# Mutating a minibinder against an Elapidae Kazal-like domain-containing protein

The target was a Kazal-like domain-containing protein from Elapidae.

Target sequence: PFLIEASCKNYIAISALWSPVCGTDEKTYSNKCFLCLRNHNRETDIKLIFEDEYCKNYPSKICTLEYRAHCGSDGKTYSNRCAFCNAYIKSGRKLRLRYFGQCVKFEDAED

Starting binder: SVEKKAKELTKLLAKLVKSGGDLSNDEILEVDDDITKLMGMSKKERKKTIKKIEKRLKKKFPDNEELKKVFKKVLN

Predicted starting complex, target first:
Amino acid sequence: PFLIEASCKNYIAISALWSPVCGTDEKTYSNKCFLCLRNHNRETDIKLIFEDEYCKNYPSKICTLEYRAHCGSDGKTYSNRCAFCNAYIKSGRKLRLRYFGQCVKFEDAED
Amino acid sequence: SVEKKAKELTKLLAKLVKSGGDLSNDEILEVDDDITKLMGMSKKERKKTIKKIEKRLKKKFPDNEELKKVFKKVLN
């Protein structure tokens, strides 16, 4: 494939940039082009996560105990969607979802 | 850092795909999934996963010098 569409919406396009995005399938992609590739390859309609939509039913007093780490823009690891979204609301909707997984801490920098 | 390693692996993957190699879309996505999962792994698990990626890519590109250079760097 020699054609690269700027949006990556309708093409299989692979960018070399590390610019992780979170999909509504609760997966992190190295960049939006990999999300586009997944949608084309699997005929899915995975969207980018936007926190306002992702957290629209929060805050919630009832959270599942499912562990699925969310790394916030504040450097904190949230144990699941509920914990992240409650914190998002508490932050005045300023907290951003950086990626799925534990946040990388300073002690891992030497790697 | 973990992000530096992920950055190097993403760059390598994109380069291999652009060169017209033998990677299917499923294989590309599997490697990308492994790369992004590094962010949530322990030090031991990260090394194991990077070696998994290396093995898979070397099978497809056994004589690729850039591949060898990148994995020497990220496994160090």

Nothing was measured in a lab, so every structure and outcome here is a computed prediction.

1. The first mutant changed binder Ala14 to Val, Asn25 to Pro, Asp32 to Ser and Thr36 to Ala. Asp32 had hydrogen-bonded to target Ser30, and Thr36 to the backbone of target Thr28. In the prediction, these changes seemed to hurt badly, so the starting design remained the incumbent. Both shorter side chains lost their hydrogen bonds, as did binder Thr10, which suggested that this polar cluster mattered.

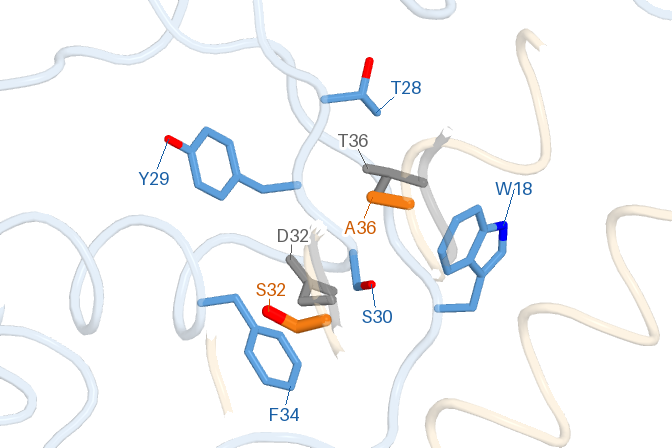
Thr36 to Ala and Asp32 to Ser, old side chains gray and new ones orange, with target Thr28, Ser30 and Phe34 in blue. Only one of the repeated predictions is pictured each time, with dashes for its possible hydrogen bonds; a bond that most other predictions lack is treated as absent in the text.

2. Next came Leu29 to Tyr, Asp33 to Gln, Thr36 to His and Gly40 to Ser, all in the binder's second helix. Leu29 had rested against target Leu37, Arg38 and Asn41. The predicted effect was much weaker binding. No reliable pose emerged, perhaps because rings at positions 29 and 36 crowded a close-fitting surface.

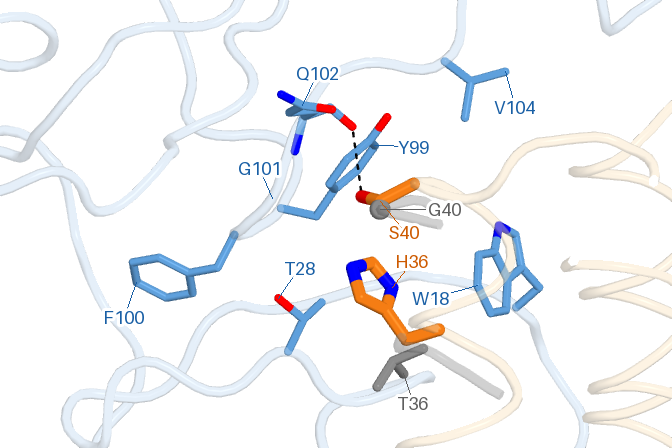
Thr36 to His and Gly40 to Ser, with target Trp18, Thr28 and Gln102.

3. This mutant combined Leu13 to Ile, Asp26 to Phe, Asp33 to Glu and Arg46 to Lys. Asp26 had made a hydrogen bond to target Asn41 and a salt bridge with target Arg42. Benchmarked against the incumbent, it ranked lower for predicted binding. Phe26 only grazed those residues, so losing the carboxylate was a plausible cause.

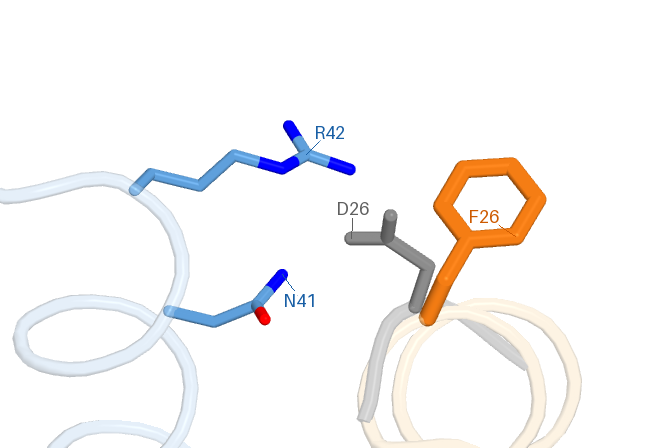
Asp26 to Phe, with target Asn41 and Arg42.

4. Glu3 to Pro and Thr10 to Ser, in the first helix, accompanied Leu29 to Gln. Thr10 had hydrogen-bonded to target Ser30, while Leu29 lay along the target helix. The binder bearing them fell far short of the incumbent in the prediction. Ser10 lost that bond, and Gln29 bonded to the backbone of target Arg38 but left target Leu37 and Asn41. The new bond probably could not repay the lost contacts.

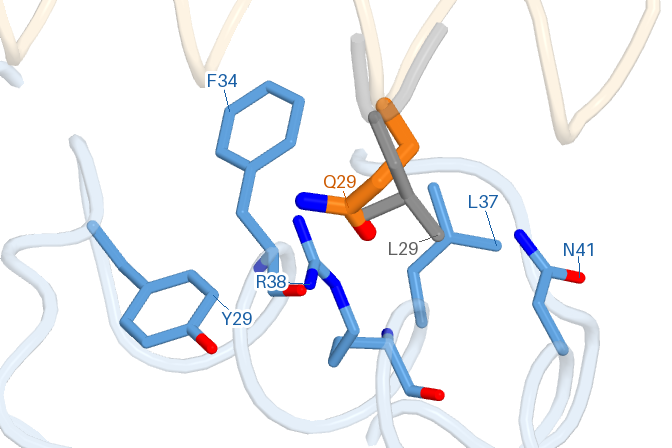
Leu29 to Gln, with target Leu37, Arg38 and Asn41.

5. The mutations were Glu3 to Asp, Ala14 to Pro and Lys43 to Ser. Ala14 had touched target Ala16, and Lys43, in the third helix, had formed salt bridges with target Glu110 and Asp111. The changes seemed to help predicted binding, and this mutant became the incumbent. Pro14 also reached target Ile14, binder Lys11 met target Ala16, and binder Met39 gained contact with target Pro20 and a backbone hydrogen bond to target Tyr99. These gains may have outweighed the lost salt bridges, though no single mutation could be credited.

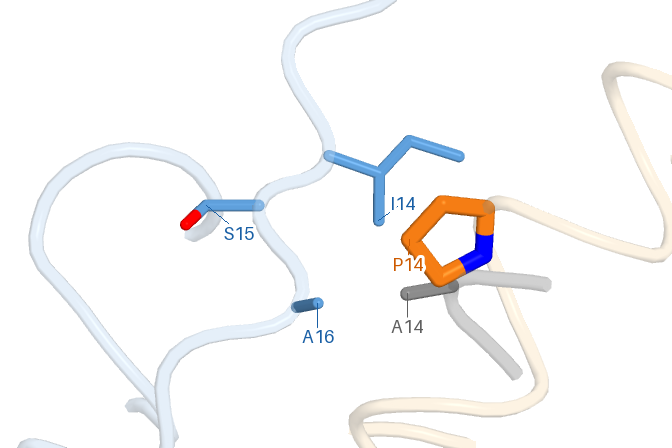
Ala14 to Pro, with target Ile14, Ser15 and Ala16.

6. On that new background came Pro14 to Lys, Asp32 to Tyr and Thr36 to Ser. Asp32 and Thr36 had held the target's Thr28 to Ser30 stretch through hydrogen bonds. The expected effect was far weaker binding. The binder could not be placed with confidence, possibly because a bulky tyrosine could not reproduce the carboxylate's bonds to target Ser30.

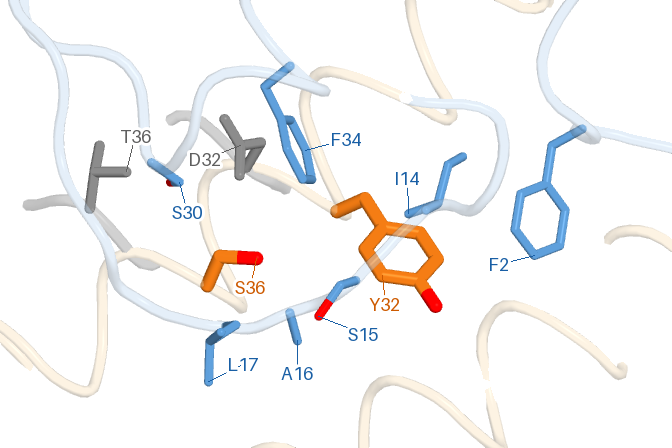
Asp32 to Tyr and Thr36 to Ser, with target Ala16, Ser30 and Phe34.

7. This mutant carried Asp3 to Asn, Lys7 to His, Met41 to Arg and Ser42 to Asn. Only Lys7 had made substantial contact, against target Trp18. Set beside the incumbent, it ranked lower for computed binding. His7 kept that contact and Asn3 hydrogen-bonded to the same tryptophan, but binder Thr10 lost its bond to target Ser30. The contacts did not clearly explain the drop.

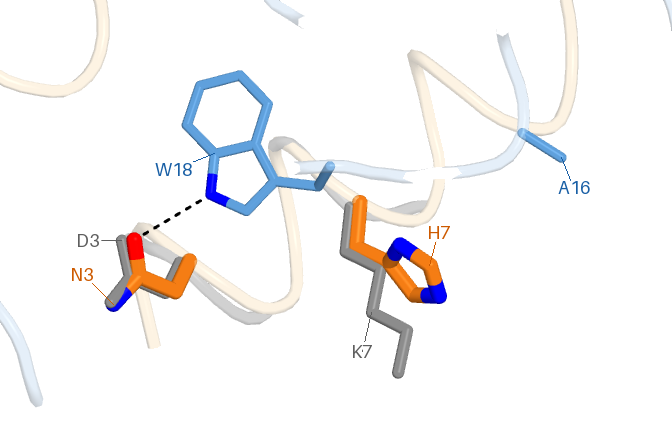
Asp3 to Asn and Lys7 to His, with target Ala16 and Trp18.

8. Pro14 to Val, Asn25 to Met and Leu29 to Ala were tried together. Asn25 and Leu29 had both touched target Leu37 and Asn41. The resulting binder was predicted to underperform the incumbent. Met25 added target His40, but Val14 lost target Ile14 and Ala29 hardly reached the target helix. A methyl group was probably too small to fill leucine's place.

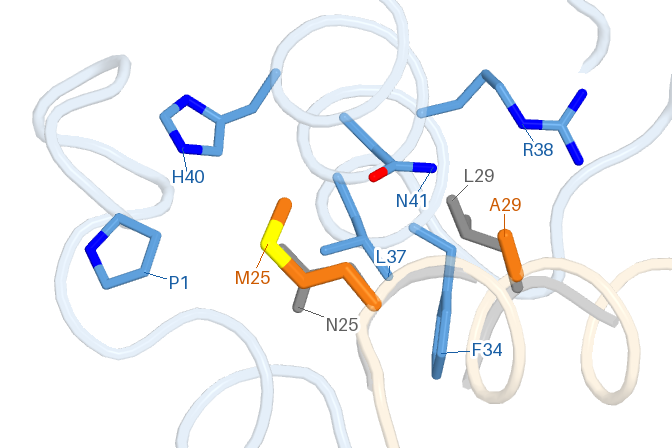
Asn25 to Met and Leu29 to Ala, with target Leu37, His40 and Asn41.

9. Next were Asp3 to Leu, Lys7 to Ile and Leu29 to Phe. The first two sat by target Trp18, while Leu29 had spanned target Leu37, Arg38 and Asn41. The changes appeared to hurt modelled binding severely. Leu3 and Ile7 both lay against the tryptophan, but Phe29 kept only target Arg38, and binder Met39 lost its backbone bond. A flat ring may have fitted the helix less well than branched leucine.

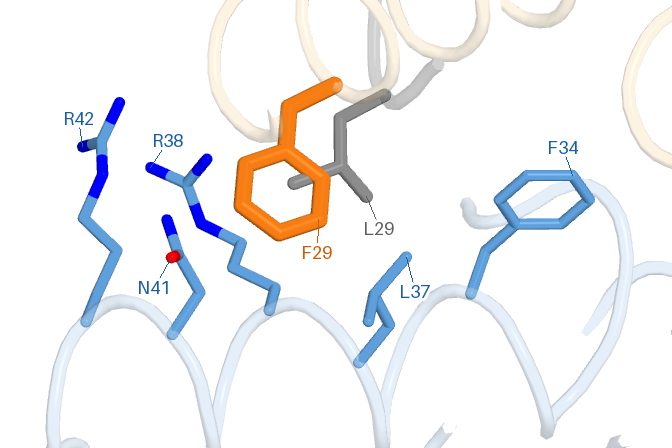
Leu29 to Phe, with target Leu37, Arg38 and Asn41.

10. This mutant took Asp3 to Trp, Met39 to Ile and Ser43 to His. Met39, late in the second helix, had nestled among target Trp18, Pro20 and Tyr99. The predicted result was weaker binding. Trp3 made broad new contacts, yet Ile39 lost target Pro20 and the backbone bond to target Tyr99. That site possibly suited flexible methionine better than a beta-branched residue.

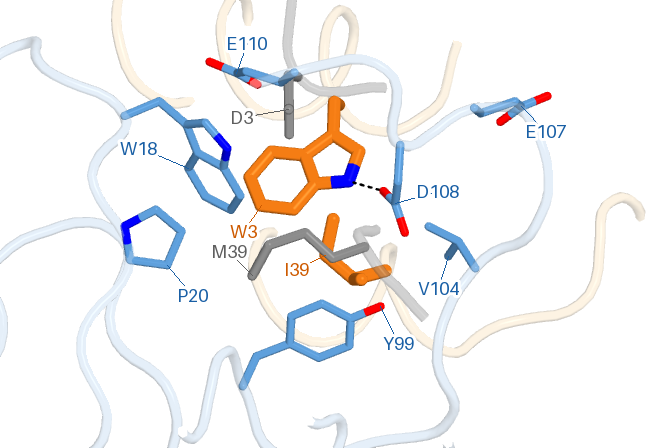
Met39 to Ile and Asp3 to Trp, with target Trp18, Pro20 and Tyr99.

11. Ala6 to Pro, Pro14 to Val and Asp32 to Glu came next. Ala6 had touched target Trp18, Pro14 the target loop around Ala16, and Asp32 target Ser30 and Phe34. Against the incumbent, the mutant ranked about equally for predicted binding and was not kept. Glu32 preserved the hydrogen bonds to target Ser30, suggesting that a longer acid could serve here.

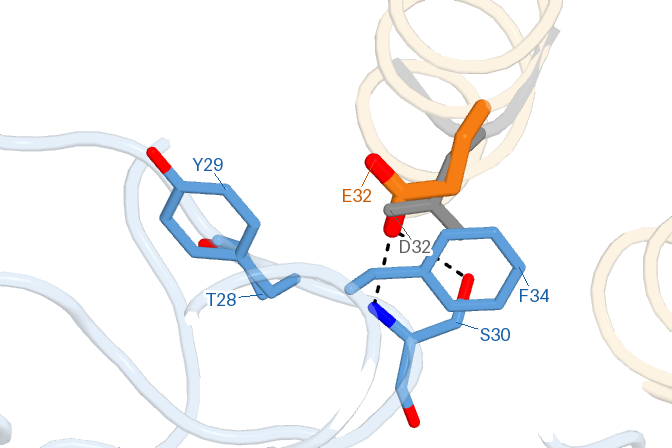
Asp32 to Glu, with target Ser30 and Phe34.

12. The second helix received Ile28 to Val, Leu29 to Gln and Gly40 to Tyr. Ile28 had leaned on target Phe34 and Leu37, sharing the latter with Leu29. The binder bearing these greatly underperformed the incumbent in the prediction. Its placement was uncertain, but thinning the hydrophobic patch or adding bulk at position 40 could have been responsible.

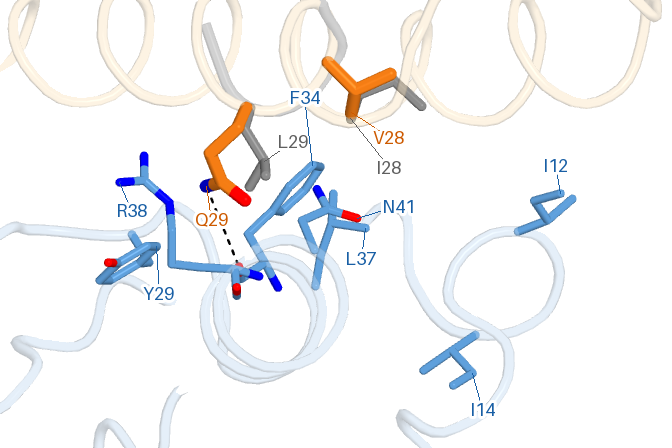
Leu29 to Gln and Ile28 to Val, with target Phe34, Leu37 and Arg38.

13. This mutant combined Lys7 to Arg, Leu13 to Lys, Asp32 to Glu and Arg46 to Lys. Leu13 had contacted target Phe34, and Arg46 had paired with target Asp108. The changes seemed to do heavy damage to predicted binding, leaving no dependable pose. Since Glu32 had been tolerated in mutant 11, a charged Lys13 beside the target's aromatic ring was a reasonable suspect.

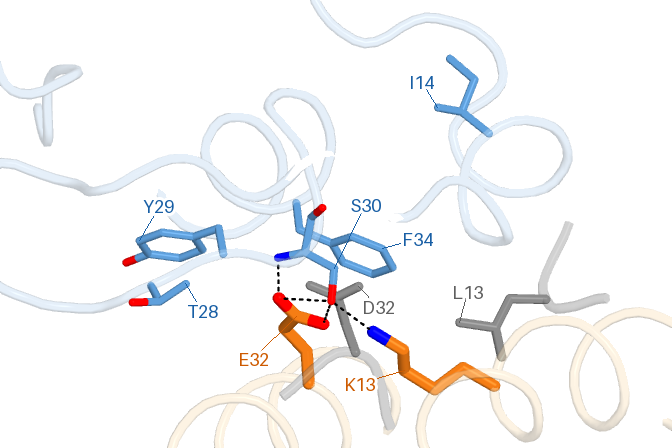
Asp32 to Glu and Leu13 to Lys, with target Ile14, Ser30 and Phe34.

14. The mutations were Lys11 to Phe, Asp26 to Glu, Leu29 to Phe and Met39 to Phe. The old residues' partners had included target Ala16, Arg42, Leu37 and Trp18, respectively. The expected effect was much weaker binding. No convincing complex formed, perhaps because rigid rings fitted poorly where the aliphatic chains at 29 and 39 had been.

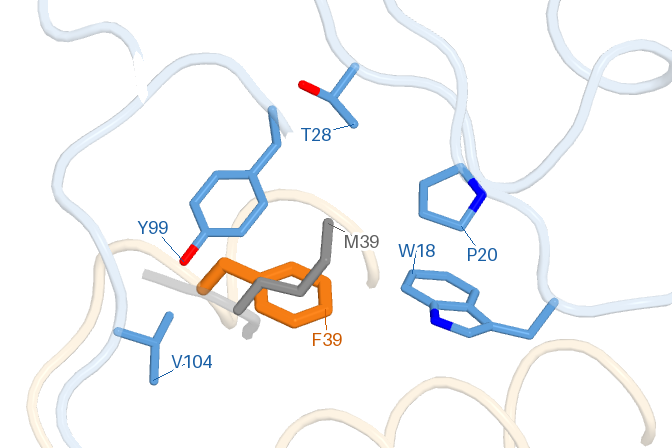
Met39 to Phe, with target Trp18, Pro20 and Tyr99.

15. Lys11 to Tyr came with Gly40 to Ser and Ser43 to Lys. Lys11 had touched target Ala16, while the other two only skimmed the target. Compared with the incumbent, the mutant ranked about level for computed binding and was not carried forward. Tyr11 kept the contact and Ser40 hydrogen-bonded to the backbone of target Gln102, but binder Met39 lost target Pro20. Gains and losses may have cancelled.

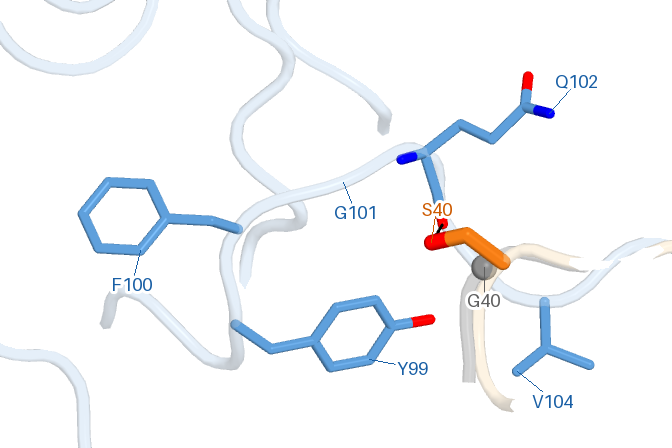
Gly40 to Ser, with target Gly101 and Gln102.

16. This mutant carried Lys7 to Glu, Thr10 to Ser, Asp26 to Ser and Leu29 to Phe. Thr10 had bonded to target Ser30, while Asp26 and Leu29 engaged the target helix. The binder was predicted to perform far below the incumbent. With no trustworthy pose, removal of the acid facing target Arg42 and the ring at 29 were only possible explanations.

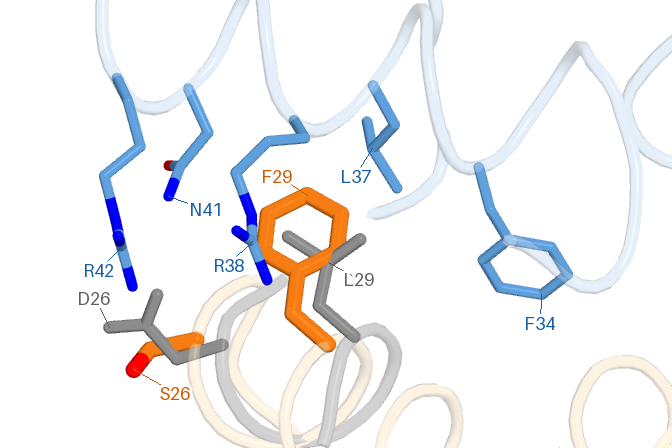
Leu29 to Phe and Asp26 to Ser, with target Leu37, Asn41 and Arg42.

17. Next came Ala6 to Tyr, Pro14 to Ala, Asn25 to Gln and Ser43 to Lys. Ala6 had touched target Trp18, and Asn25 target Leu37 and Asn41. The changes seemed to help in the prediction, making this mutant the incumbent. Tyr6 and Gln25 kept those partners, while Lys43 made a backbone hydrogen bond to target Asp108 and, with binder Val2, contacted target Glu110. Ala14 gave up target Ile14, and binder Thr10 lost its hydrogen bond. A larger aromatic surface against the tryptophan and a closer hold on the acidic tail may have contributed, but neither was tested alone.

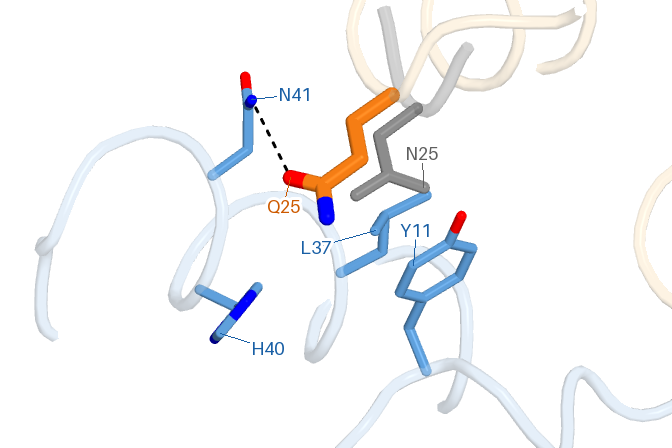
Asn25 to Gln, with target Leu37, His40 and Asn41.

18. That incumbent then received Val2 to Ala, Tyr6 to Met, Leu13 to Phe and Lys18 to Tyr, all in the first helix. The first three had met target Glu110, Trp18 and Phe34, respectively. The computed effect was far weaker binding. The pose was unresolved, though crowding at position 13 or loss of the ring at 6 might have been to blame.

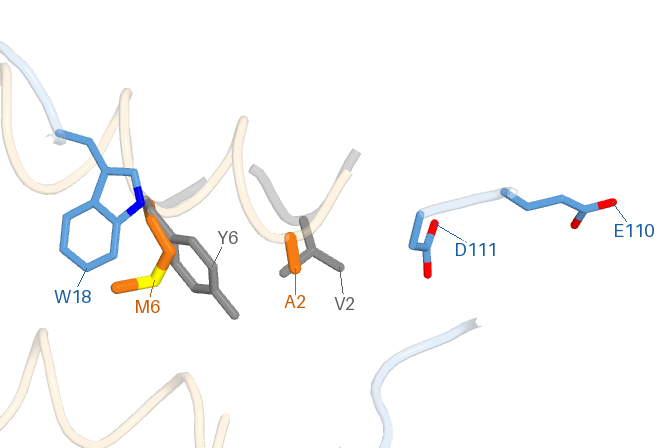
Val2 to Ala and Tyr6 to Met, with target Trp18, Glu110 and Asp111.

19. This mutant combined Lys7 to Glu, Asp32 to Ser and Lys43 to Glu. Lys7 had lain against target Trp18, Asp32 had bonded to target Ser30, and Lys43 had met the target's acidic tail. Benchmarked against the incumbent, it ranked far lower for predicted binding, with no settled pose. Ser32 had already lacked the hydrogen bonds in mutant 1, and Glu43 may also have repelled the tail.

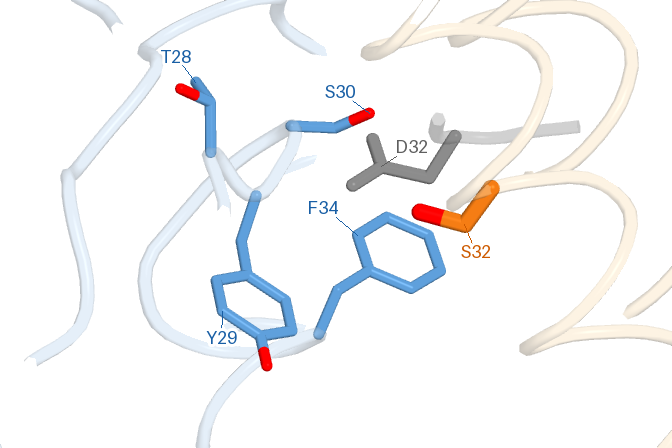
Asp32 to Ser, with target Tyr29, Ser30 and Phe34.

The best design overall was mutant 17, which had a confidently modelled interface and ranked above the start for predicted binding. Its net mutations were Glu3 to Asp, Ala6 to Tyr and Asn25 to Gln, since positions 14 and 43 had reverted.

Final binder: SVDKKYKELTKLLAKLVKSGGDLSQDEILEVDDDITKLMGMSKKERKKTIKKIEKRLKKKFPDNEELKKVFKKVLN

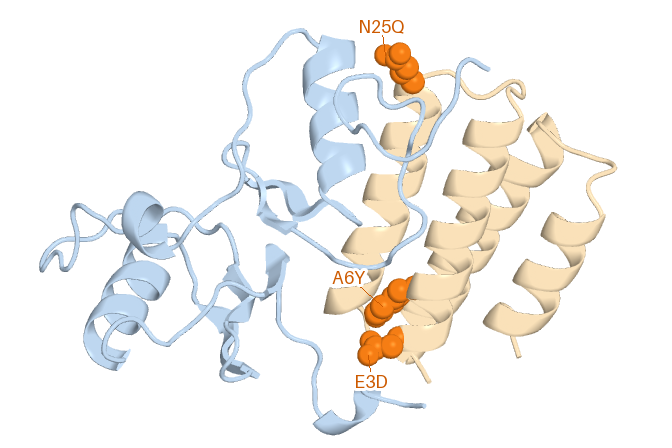
The final complex, with the target pale blue, the binder pale orange and side chains that differ from the start as orange spheres.

Because mutations always came in groups, the preferences at each position remained inferences. The predictions favored an interface carried by the binder's second helix, with an acid at 32 bonding to target Ser30 and threonine at 36 bonding to the backbone of target Thr28. Beside that polar center, they favored aliphatic side chains at binder 13, 28 and 29 against target Phe34 and Leu37, aspartate at 26 facing target Arg42, and methionine at 39 against target Trp18 and Tyr99. The best design also set Tyr6 and Lys7 against target Trp18, Gln25 on the target helix, and Lys43 and Arg46 by the acidic tail. Binder positions 6, 11 and 14 allowed some variety.

The predictions argued most consistently against replacing binder Leu29, as every mutant with an aromatic, polar or small residue there lost ground. They also disfavored mutants that removed the acid at 32 or replaced binder Lys7, Leu13, Asp26, Thr36 or Met39. Extra contacts at the edges did not appear to make up for disturbing those positions.